Q: Which surface of Ycf54, a protein from brown algae (Phaeophyceae), does this 69-residue minibinder cover?
The target sequence is MKIKKSVTTTYYFILASDKFLLKDEPLEEVLRERVQHYQRVEKSIDFWLVQSPQFYTSDEFSYLRINLPNISECTAIISTEKSFITWLKLRFNNVAVGHFLAPTNEIPNPLGSY
The starting binder is QFEKKYTLEDYIEKFEELKEFVKNNDDPEENKELVRFVVKQFKRYFKDDPDGEIILEIFEKAFKKVLSQ

In silico complex, binder last:
């Protein structure tokens, strides 16, 4: 149960199949370079790779589940920084892009995984 | 699947979104890397198009201008 200290905020994401994000594209290199950049500028990590993301079961993403129905076969990159998610959208074709508010009753853990 | 086939109009829209991103993004290395990957996507998409070489030449000139801004 989430204690009342949490602040609801907007999380942005890309989402695609595990095959696309983890095998077909050089995602590891992209994320590694961004971590290195954050270290150089002393910025705290504000993006996360989440396999089988819990937010994806929310009713608001039922339209995405039509084309990618198996949560165990998808991965999201989630961030509170919209510009990074826009960059990822431009970097990779054929990803779902969106945002959600969390924590909420429907999405209690924005970074949860199954 | 989320994989959709992009049309020329989709790539024009993507190019306009890229221009806006680069205009507002202060990291030249991030911009350069992004443009390089988008050019690769355009080349892959148009490689079998009968007008592909002309289309890519137009876009490559436009991409070069984006990076020089």
């Amino acid at each position: 149960m989430k204690i009342k200290k949490s602040v609801t905020t907007t999380y942005y994401f890309i989402l695609a199949s595990d095959k696309f994000l983890l095998k077909d594209e050089p995602l590891e290199e992209v994320l590694r370079e961004r971590v290195q950049h954050y270290q150089r500028v002393e910025k705290s990590i504000d993006f996360w790779l989440v396999q089988s993301p819990q937010f994806y079961t929310s009713d608001e993403f039922s339209y995405l589940r039509i084309n990618l129905p198996n949560i165990s076969e998808c991965t999201a990159i989630i961030s509170t920084e919209k510009s990074f998610i826009t960059w990822l959208k431009l970097r990779f074709n054929n990803v779902a892009v969106g945002h959600f508010l969390a924590p909420t009753n429907e999405i209690p853990n924005p970074l949860g995984s199954y | 699947q989320f994989e959709k086939k992009y049309t020329l109009e989709d790539y024009i829209e993507k190019f306009e979104e890229l221009k806006e991103f680069v205009k507002n993004n202060d990291d030249p290395e991030e911009n350069k890397e992004l443009v390089r990957f988008v050019v690769k996507q355009f080349k892959r998409y148009f490689k079998d198009d009968p007008d592909g070489e002309i289309i890519l030449e137009i876009f490559e000139k436009a991409f070069k201008k984006v990076l020089s801004q």

A: The binder's first two helices lie against the target's helix from Ser83 to Arg91 and the loop after it. Its N-terminal tail runs past the target's Asn94 to a largely hydrophobic patch formed by Leu15, Leu64, Asn67, Leu68 and Ala96. All structures and binding effects here are computed, not measured, and may be mistaken. Each trial is compared with the template, the best design so far.

Q: The first trial is F2W. The binder's Phe2 rests in that patch. What does a larger ring do?

A: Predicted binding is about the same, so the starting design remains the template. Trp2 leaves the target's Leu15 but touches Val95 and hydrogen bonds to its backbone, which may offset the loss.

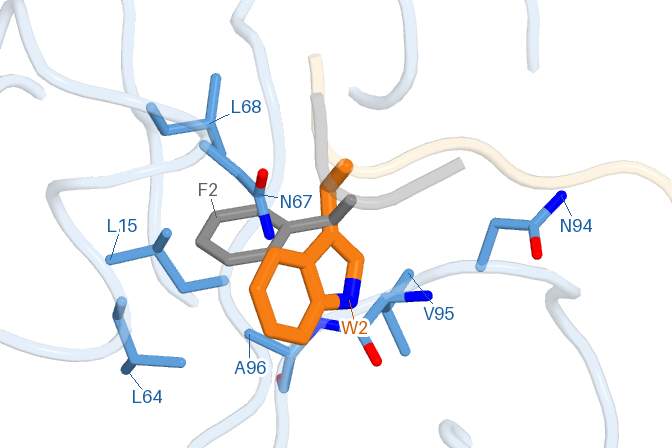
F2W, with the old side chain in gray, the new one in orange and target residues, including Leu15, Val95 and Ala96, in blue. Dashes in these pictures mark polar contacts in a single prediction; the text goes by what most predictions agree on, which may be fewer bonds.

Q: What about F37L? Phe37, in the binder's second helix, lies against the target's Arg91.

A: The mutation is predicted to destabilize the complex. The binder can no longer be placed reliably, so its new contacts are unknown. A flat ring can stack against arginine, and branched leucine is probably a poor substitute.

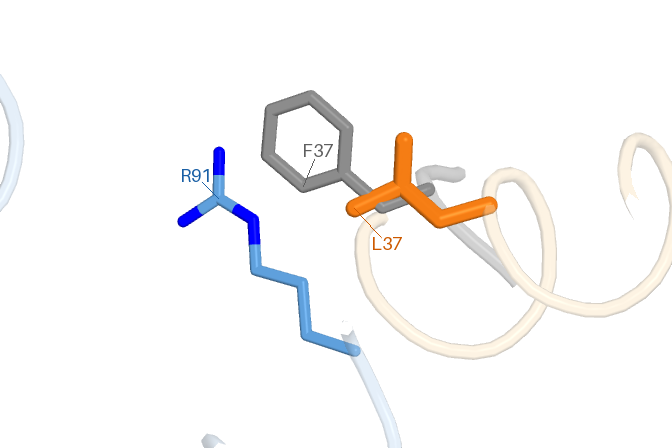
F37L beside the target's Arg91.

Q: E3N changes the tail's Glu3, which touches the target's Asn94. How does it fare?

A: Predicted binding is stronger, and E3N enters the template. Asn3 only grazes Asn94 and the binder's Gln1 loses its backbone hydrogen bond to the target's Asn67, but Phe2 now reaches the target's Ala16. The shorter, neutral side chain may let the tail seat its ring better.

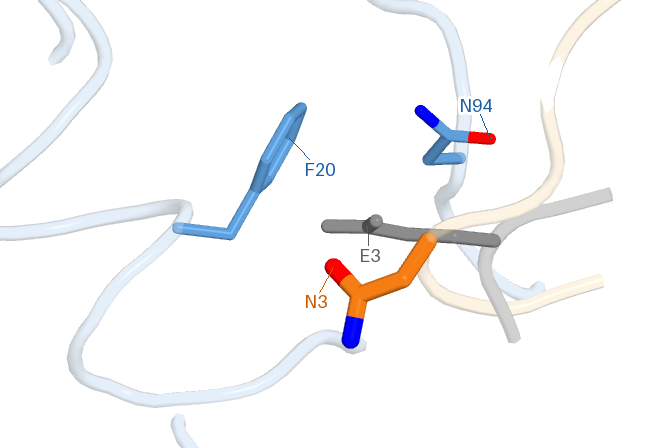
E3N with the target's Phe20 and Asn94.

Q: And F2W on this template, where Phe2 touches the target's Leu15, Ala16, Leu64, Asn67, Leu68 and Ala96?

A: Here it is predicted to be damaging. Trp2 misses Ala16 and Asn67. The backbone hydrogen bond from the binder's Lys4 to the target's Asn94 also goes, as does the salt bridge from the binder's Glu30 to the target's Arg34. The larger ring seems to fit the adjusted tail less well.

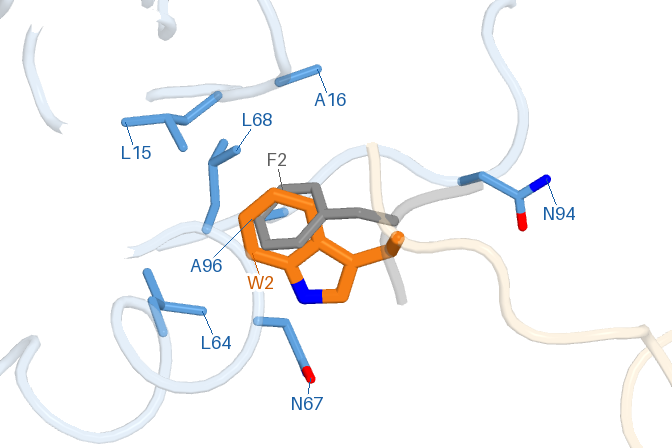
F2W among the target's Leu15, Ala16, Leu64, Asn67 and Leu68.

Q: F2Y adds just a hydroxyl to the ring in that patch. What happens?

A: Predicted binding is weaker. Tyr2 gains the target's Val95 but gives up Leu15, Ala16 and Leu64. Burying a hydroxyl without a partner is costly, which may push the ring aside.

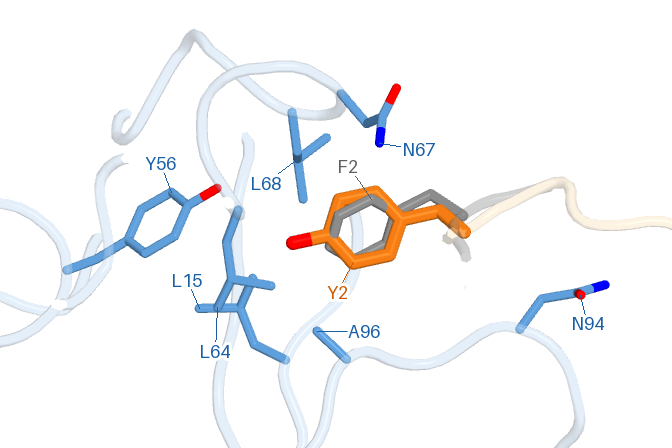
F2Y near the target's Leu15, Leu64, Leu68 and Ala96.

Q: Next is F21M. Phe21, in the binder's first helix, covers the target's Ser83, Thr86, Trp87 and Leu90.

A: This is predicted to destabilize the complex severely, and no dependable binding arrangement emerges. Methionine is hydrophobic too, but its flexible chain probably cannot replace a broad, rigid ring spanning successive turns of the target's helix.

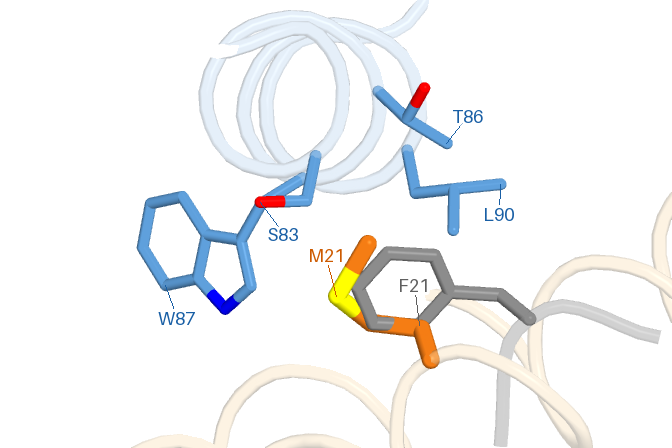
F21M facing the target's Ser83, Thr86, Trp87 and Leu90.

Q: The binder's Glu17 touches the target's Lys89 and Leu90 and forms a salt bridge with the lysine. What does E17Y do?

A: Predicted binding is far weaker, with the binder's position left uncertain. Tyrosine removes the negative charge that pairs with Lys89, and its bulk may also crowd the site.

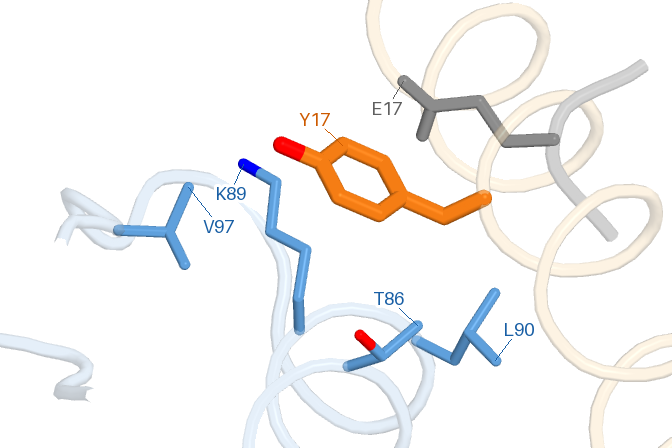
E17Y with the target's Thr86, Lys89 and Leu90.

Q: How about L18D? The binder's Leu18 only brushes the target's Leu90.

A: It is predicted to be highly damaging, and the model finds no convincing placement. So slight a contact does not explain that. Aspartate may bring a charge into a hydrophobic area or disturb the binder's own helix packing.

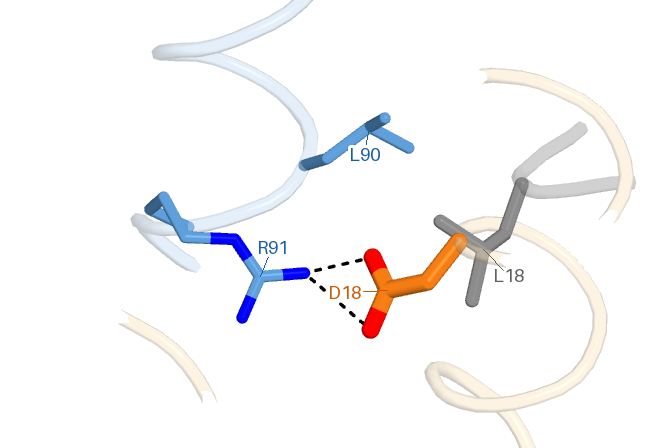
L18D near the target's Leu90 and Arg91.

Q: K14N alters the binder's Lys14, which lies along the target's Leu90 and hydrogen bonds to both its backbone and Asn93. What is the result?

A: The mutation is predicted to destabilize the complex. Asn14 still touches Leu90 but makes neither hydrogen bond, probably for lack of reach. The binder also shifts: Leu18 meets Leu90 as Phe21 leaves it, and Phe2 trades the target's Leu15 and Ala16 for Val95.

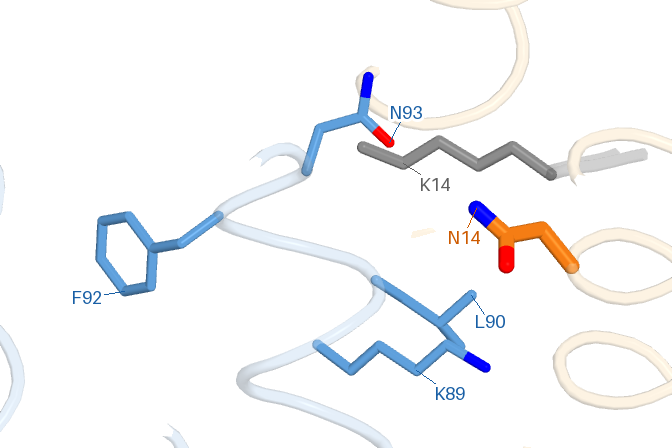
K14N with the target's Leu90, Phe92 and Asn93.

Q: F2Q puts a polar chain where the binder's Phe2 fills the hydrophobic patch. What then?

A: Predicted binding weakens. Gln2 keeps only Ala16 of the old target partners, touches Phe20 and hydrogen bonds to the backbone of Asn94. That bond apparently cannot repay the lost hydrophobic burial.

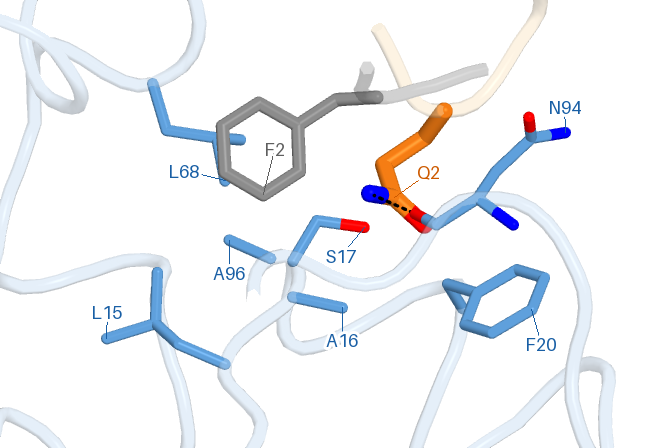
F2Q with the target's Ala16, Phe20, Leu68 and Asn94.

Q: E17D shortens the binder's Glu17, the partner of the target's Lys89 and Leu90, while keeping its charge. How does that compare?

A: It is predicted to be damaging. Asp17 retains the salt bridge but no longer nestles against either residue. New contacts from the binder's Tyr6 to the target's Asn94 and from Leu18 to Leu90 do not appear to compensate. Glutamate's length seems to matter along with its charge.

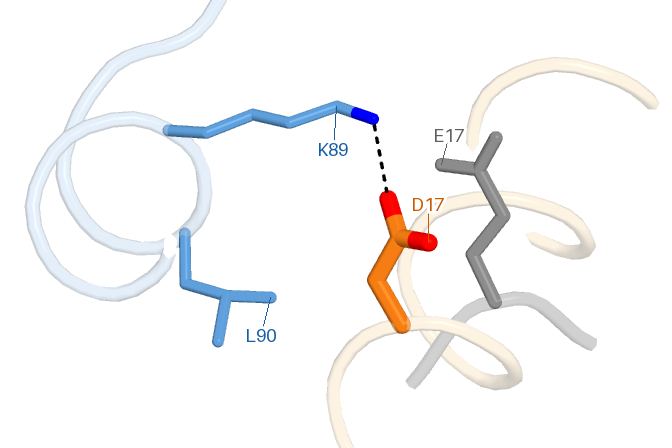
E17D beside the target's Lys89 and Leu90.

Q: What of S68A? Ser68, in the binder's third helix, has no lasting contact with the target.

A: It is predicted to be tolerated, with essentially no change, and the template keeps serine. Ala68 makes no steady contact either, as suits a position away from the interface.

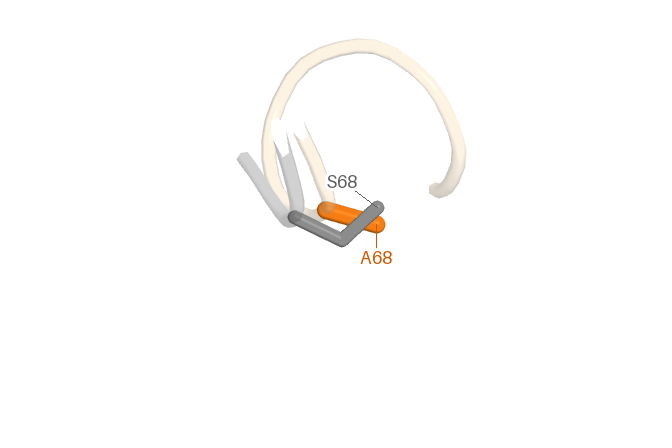
S68A, with no target residue close enough to be drawn.

Q: K14L makes the binder's Lys14 hydrophobic, where it touches the target's Leu90 and bonds to that backbone and to Asn93. What follows?

A: Predicted binding is weaker. Leu14 keeps the Leu90 contact without the hydrogen bonds, and Phe2 again loses the target's Leu15 and Ala16. Added contacts by the binder's Tyr6 and Leu18, and relief of a like-charge approach between the two chains' Glu33 residues, are evidently not enough. Together with K14N, this suggests a need for a long hydrogen bond donor.

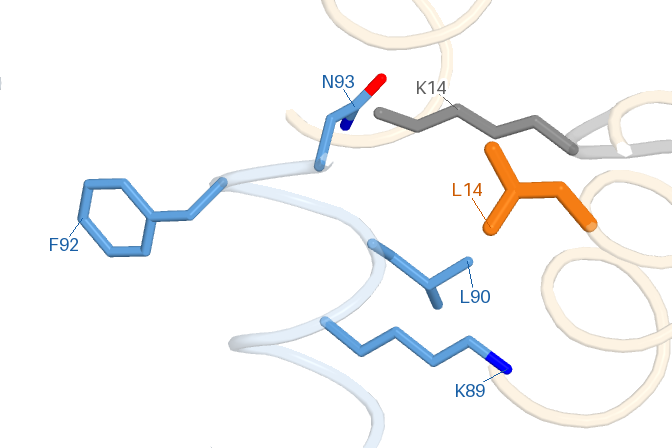
K14L with the target's Leu90, Phe92 and Asn93.

Q: The binder's Lys4 makes a backbone hydrogen bond to the target's Asn94. What does K4S do?

A: It is predicted to destabilize the complex. Ser4 hardly reaches Asn94, and Phe2 slips off the target's Leu15 and Ala16. Serine has the same backbone atoms, so the effect is probably indirect, through the tail's shape.

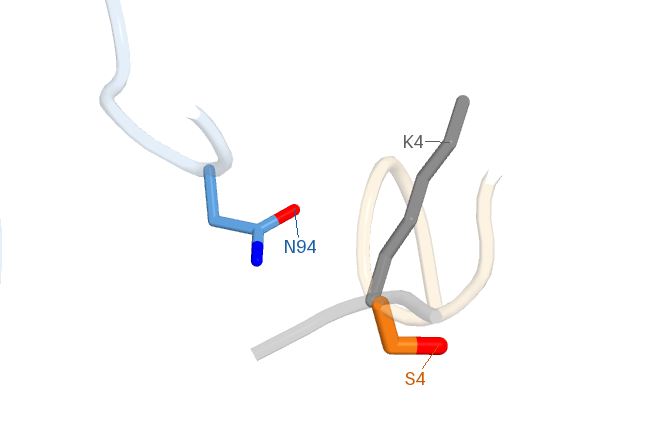
K4S next to the target's Asn94.

Q: And F2N, a small amide in place of the binder's ring in the patch around the target's Leu15 and Leu68?

A: Predicted binding is weaker. Asn2 abandons the patch for the target's Asn94, making a backbone hydrogen bond there while Lys4 loses its own. The binder's Leu18 gains contact with the target's Leu90, but as with glutamine, the vacated patch is the likely cost.

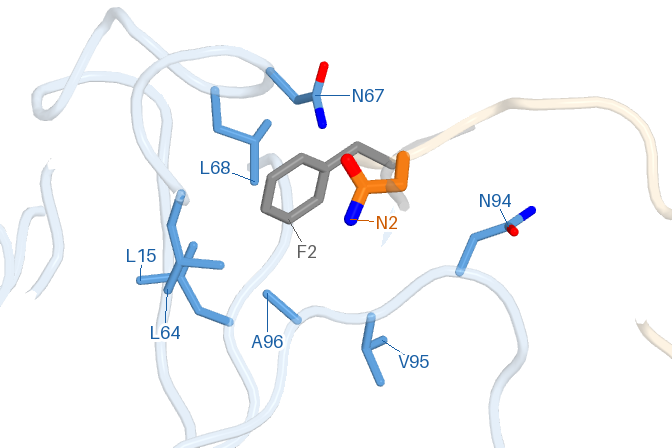
F2N with the target's Leu15, Leu68, Asn94 and Ala96.

Q: F37H changes the binder's ring that lies against the target's Arg91. How does it do?

A: It is predicted to be advantageous, and the template now carries E3N/F37H. His37 stays against Arg91 and adds a hydrogen bond to it. Unlike leucine, histidine keeps a flat ring, and its nitrogens offer polar bonding that phenylalanine cannot.

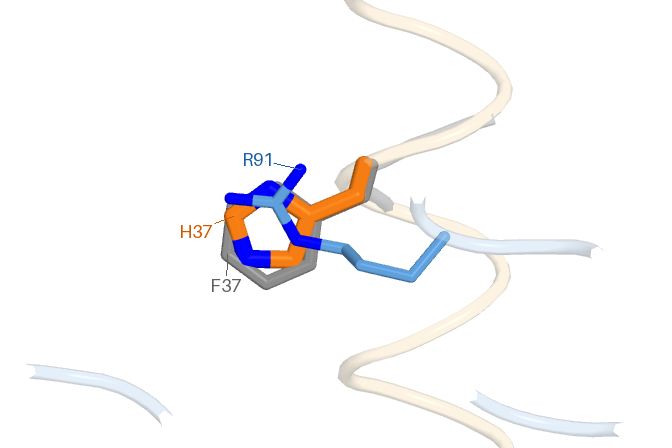
F37H beside the target's Arg91.

Q: What does F2W do alongside His37? The binder's Phe2 now touches the target's Leu15, Ala16, Asn67, Leu68 and Ala96.

A: The mutation is predicted to be damaging. Trp2 picks up the target's Leu64, Asn94 and Val95 but leaves Leu15 and Ala16, and Lys4 loses its backbone bond to Asn94. The larger ring probably displaces the tail.

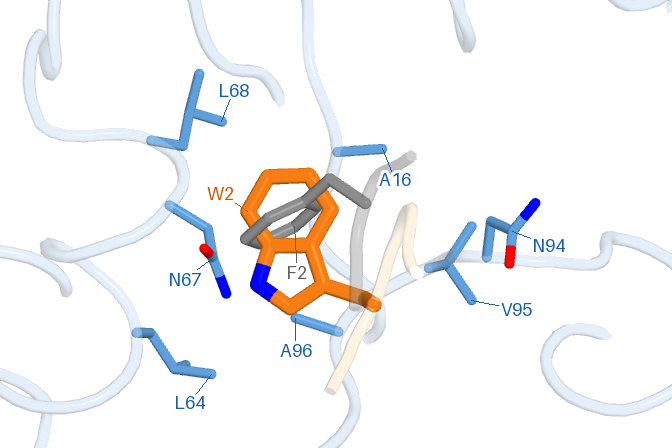
F2W with the target's Ala16, Leu64, Asn94 and Val95.

Q: Next comes D49S. Asp49 sits in a binder loop and has no stable target contact.

A: Predicted binding is much stronger, so the template becomes E3N/F37H/D49S. Ser49 makes no steady contact either. However, His37 gains a hydrogen bond to the backbone of the target's Arg91, and the binder's Gln41 switches from that backbone to the target's Asn93. The loop may influence how the second helix sits, though the contacts leave so large a gain unexplained.

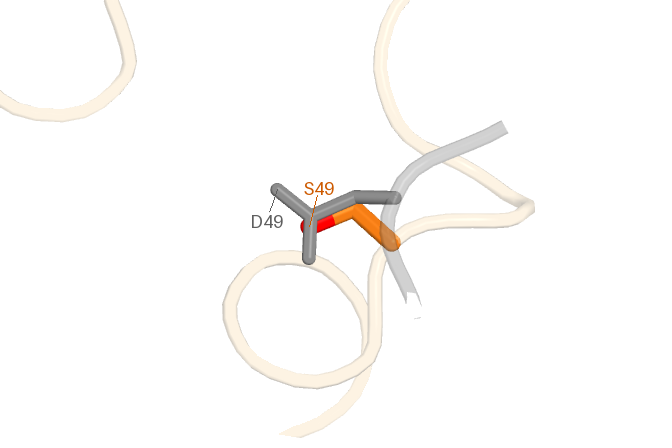
D49S, with the old binder laid onto the new pose and no target residue near enough to be drawn.

Q: And F2W with Ser49 present, where the binder's Phe2 has the same partners as before?

A: It is predicted to destabilize the complex. Trp2 keeps most of them but loses the target's Ala16, and the salt bridge from the binder's Glu30 to the target's Arg34 disappears. The extra bulk may nudge the whole binder.

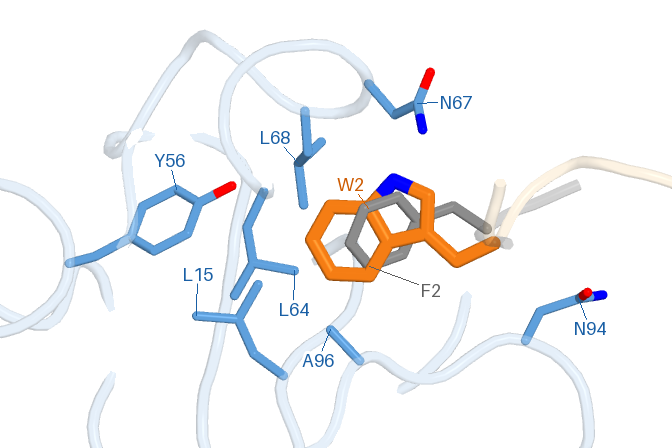
F2W among the target's Leu15, Asn67, Leu68 and Ala96.

Q: Which design is best overall?

A: The one carrying E3N/F37H/D49S. Its predicted binding is far stronger than that of the starting design, and its interface is modelled with confidence.
Its sequence is QFNKKYTLEDYIEKFEELKEFVKNNDDPEENKELVRHVVKQFKRYFKDSPDGEIILEIFEKAFKKVLSQ

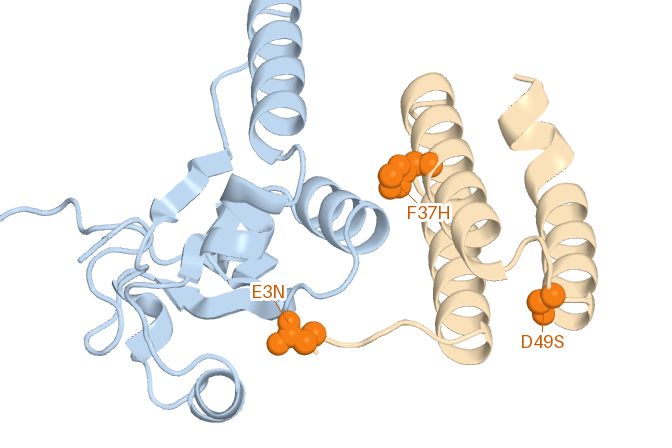
The final complex, with the target in pale blue, the binder in pale orange and the side chains that differ from the start as orange spheres.

Q: What does this target want from a binder?

A: The predictions favor phenylalanine at binder position 2, in the patch around the target's Leu15, Ala16, Leu68 and Ala96, with Asn3 and Lys4 supporting the tail. Tyrosine and the amides fare worse there, and tryptophan at best breaks even.

Around the target's Leu90, they favor a long donor at binder position 14 that also reaches Asn93, glutamate at 17 for Lys89, leucine at 18 and a broad aromatic ring at 21. The target's Arg91 is best served by a flat ring that can hydrogen bond, the binder's His37. The binder's Tyr6, Tyr11, Glu30, Leu34 and Gln41 complete the modelled interface but are untested. Away from it, serine is favored over aspartate at 49.

The predictions argue against shortening the binder's Lys4, Lys14 or Glu17, removing the charge at 17, adding one at 18, or replacing the rings at 21 and 37 with non-aromatic chains.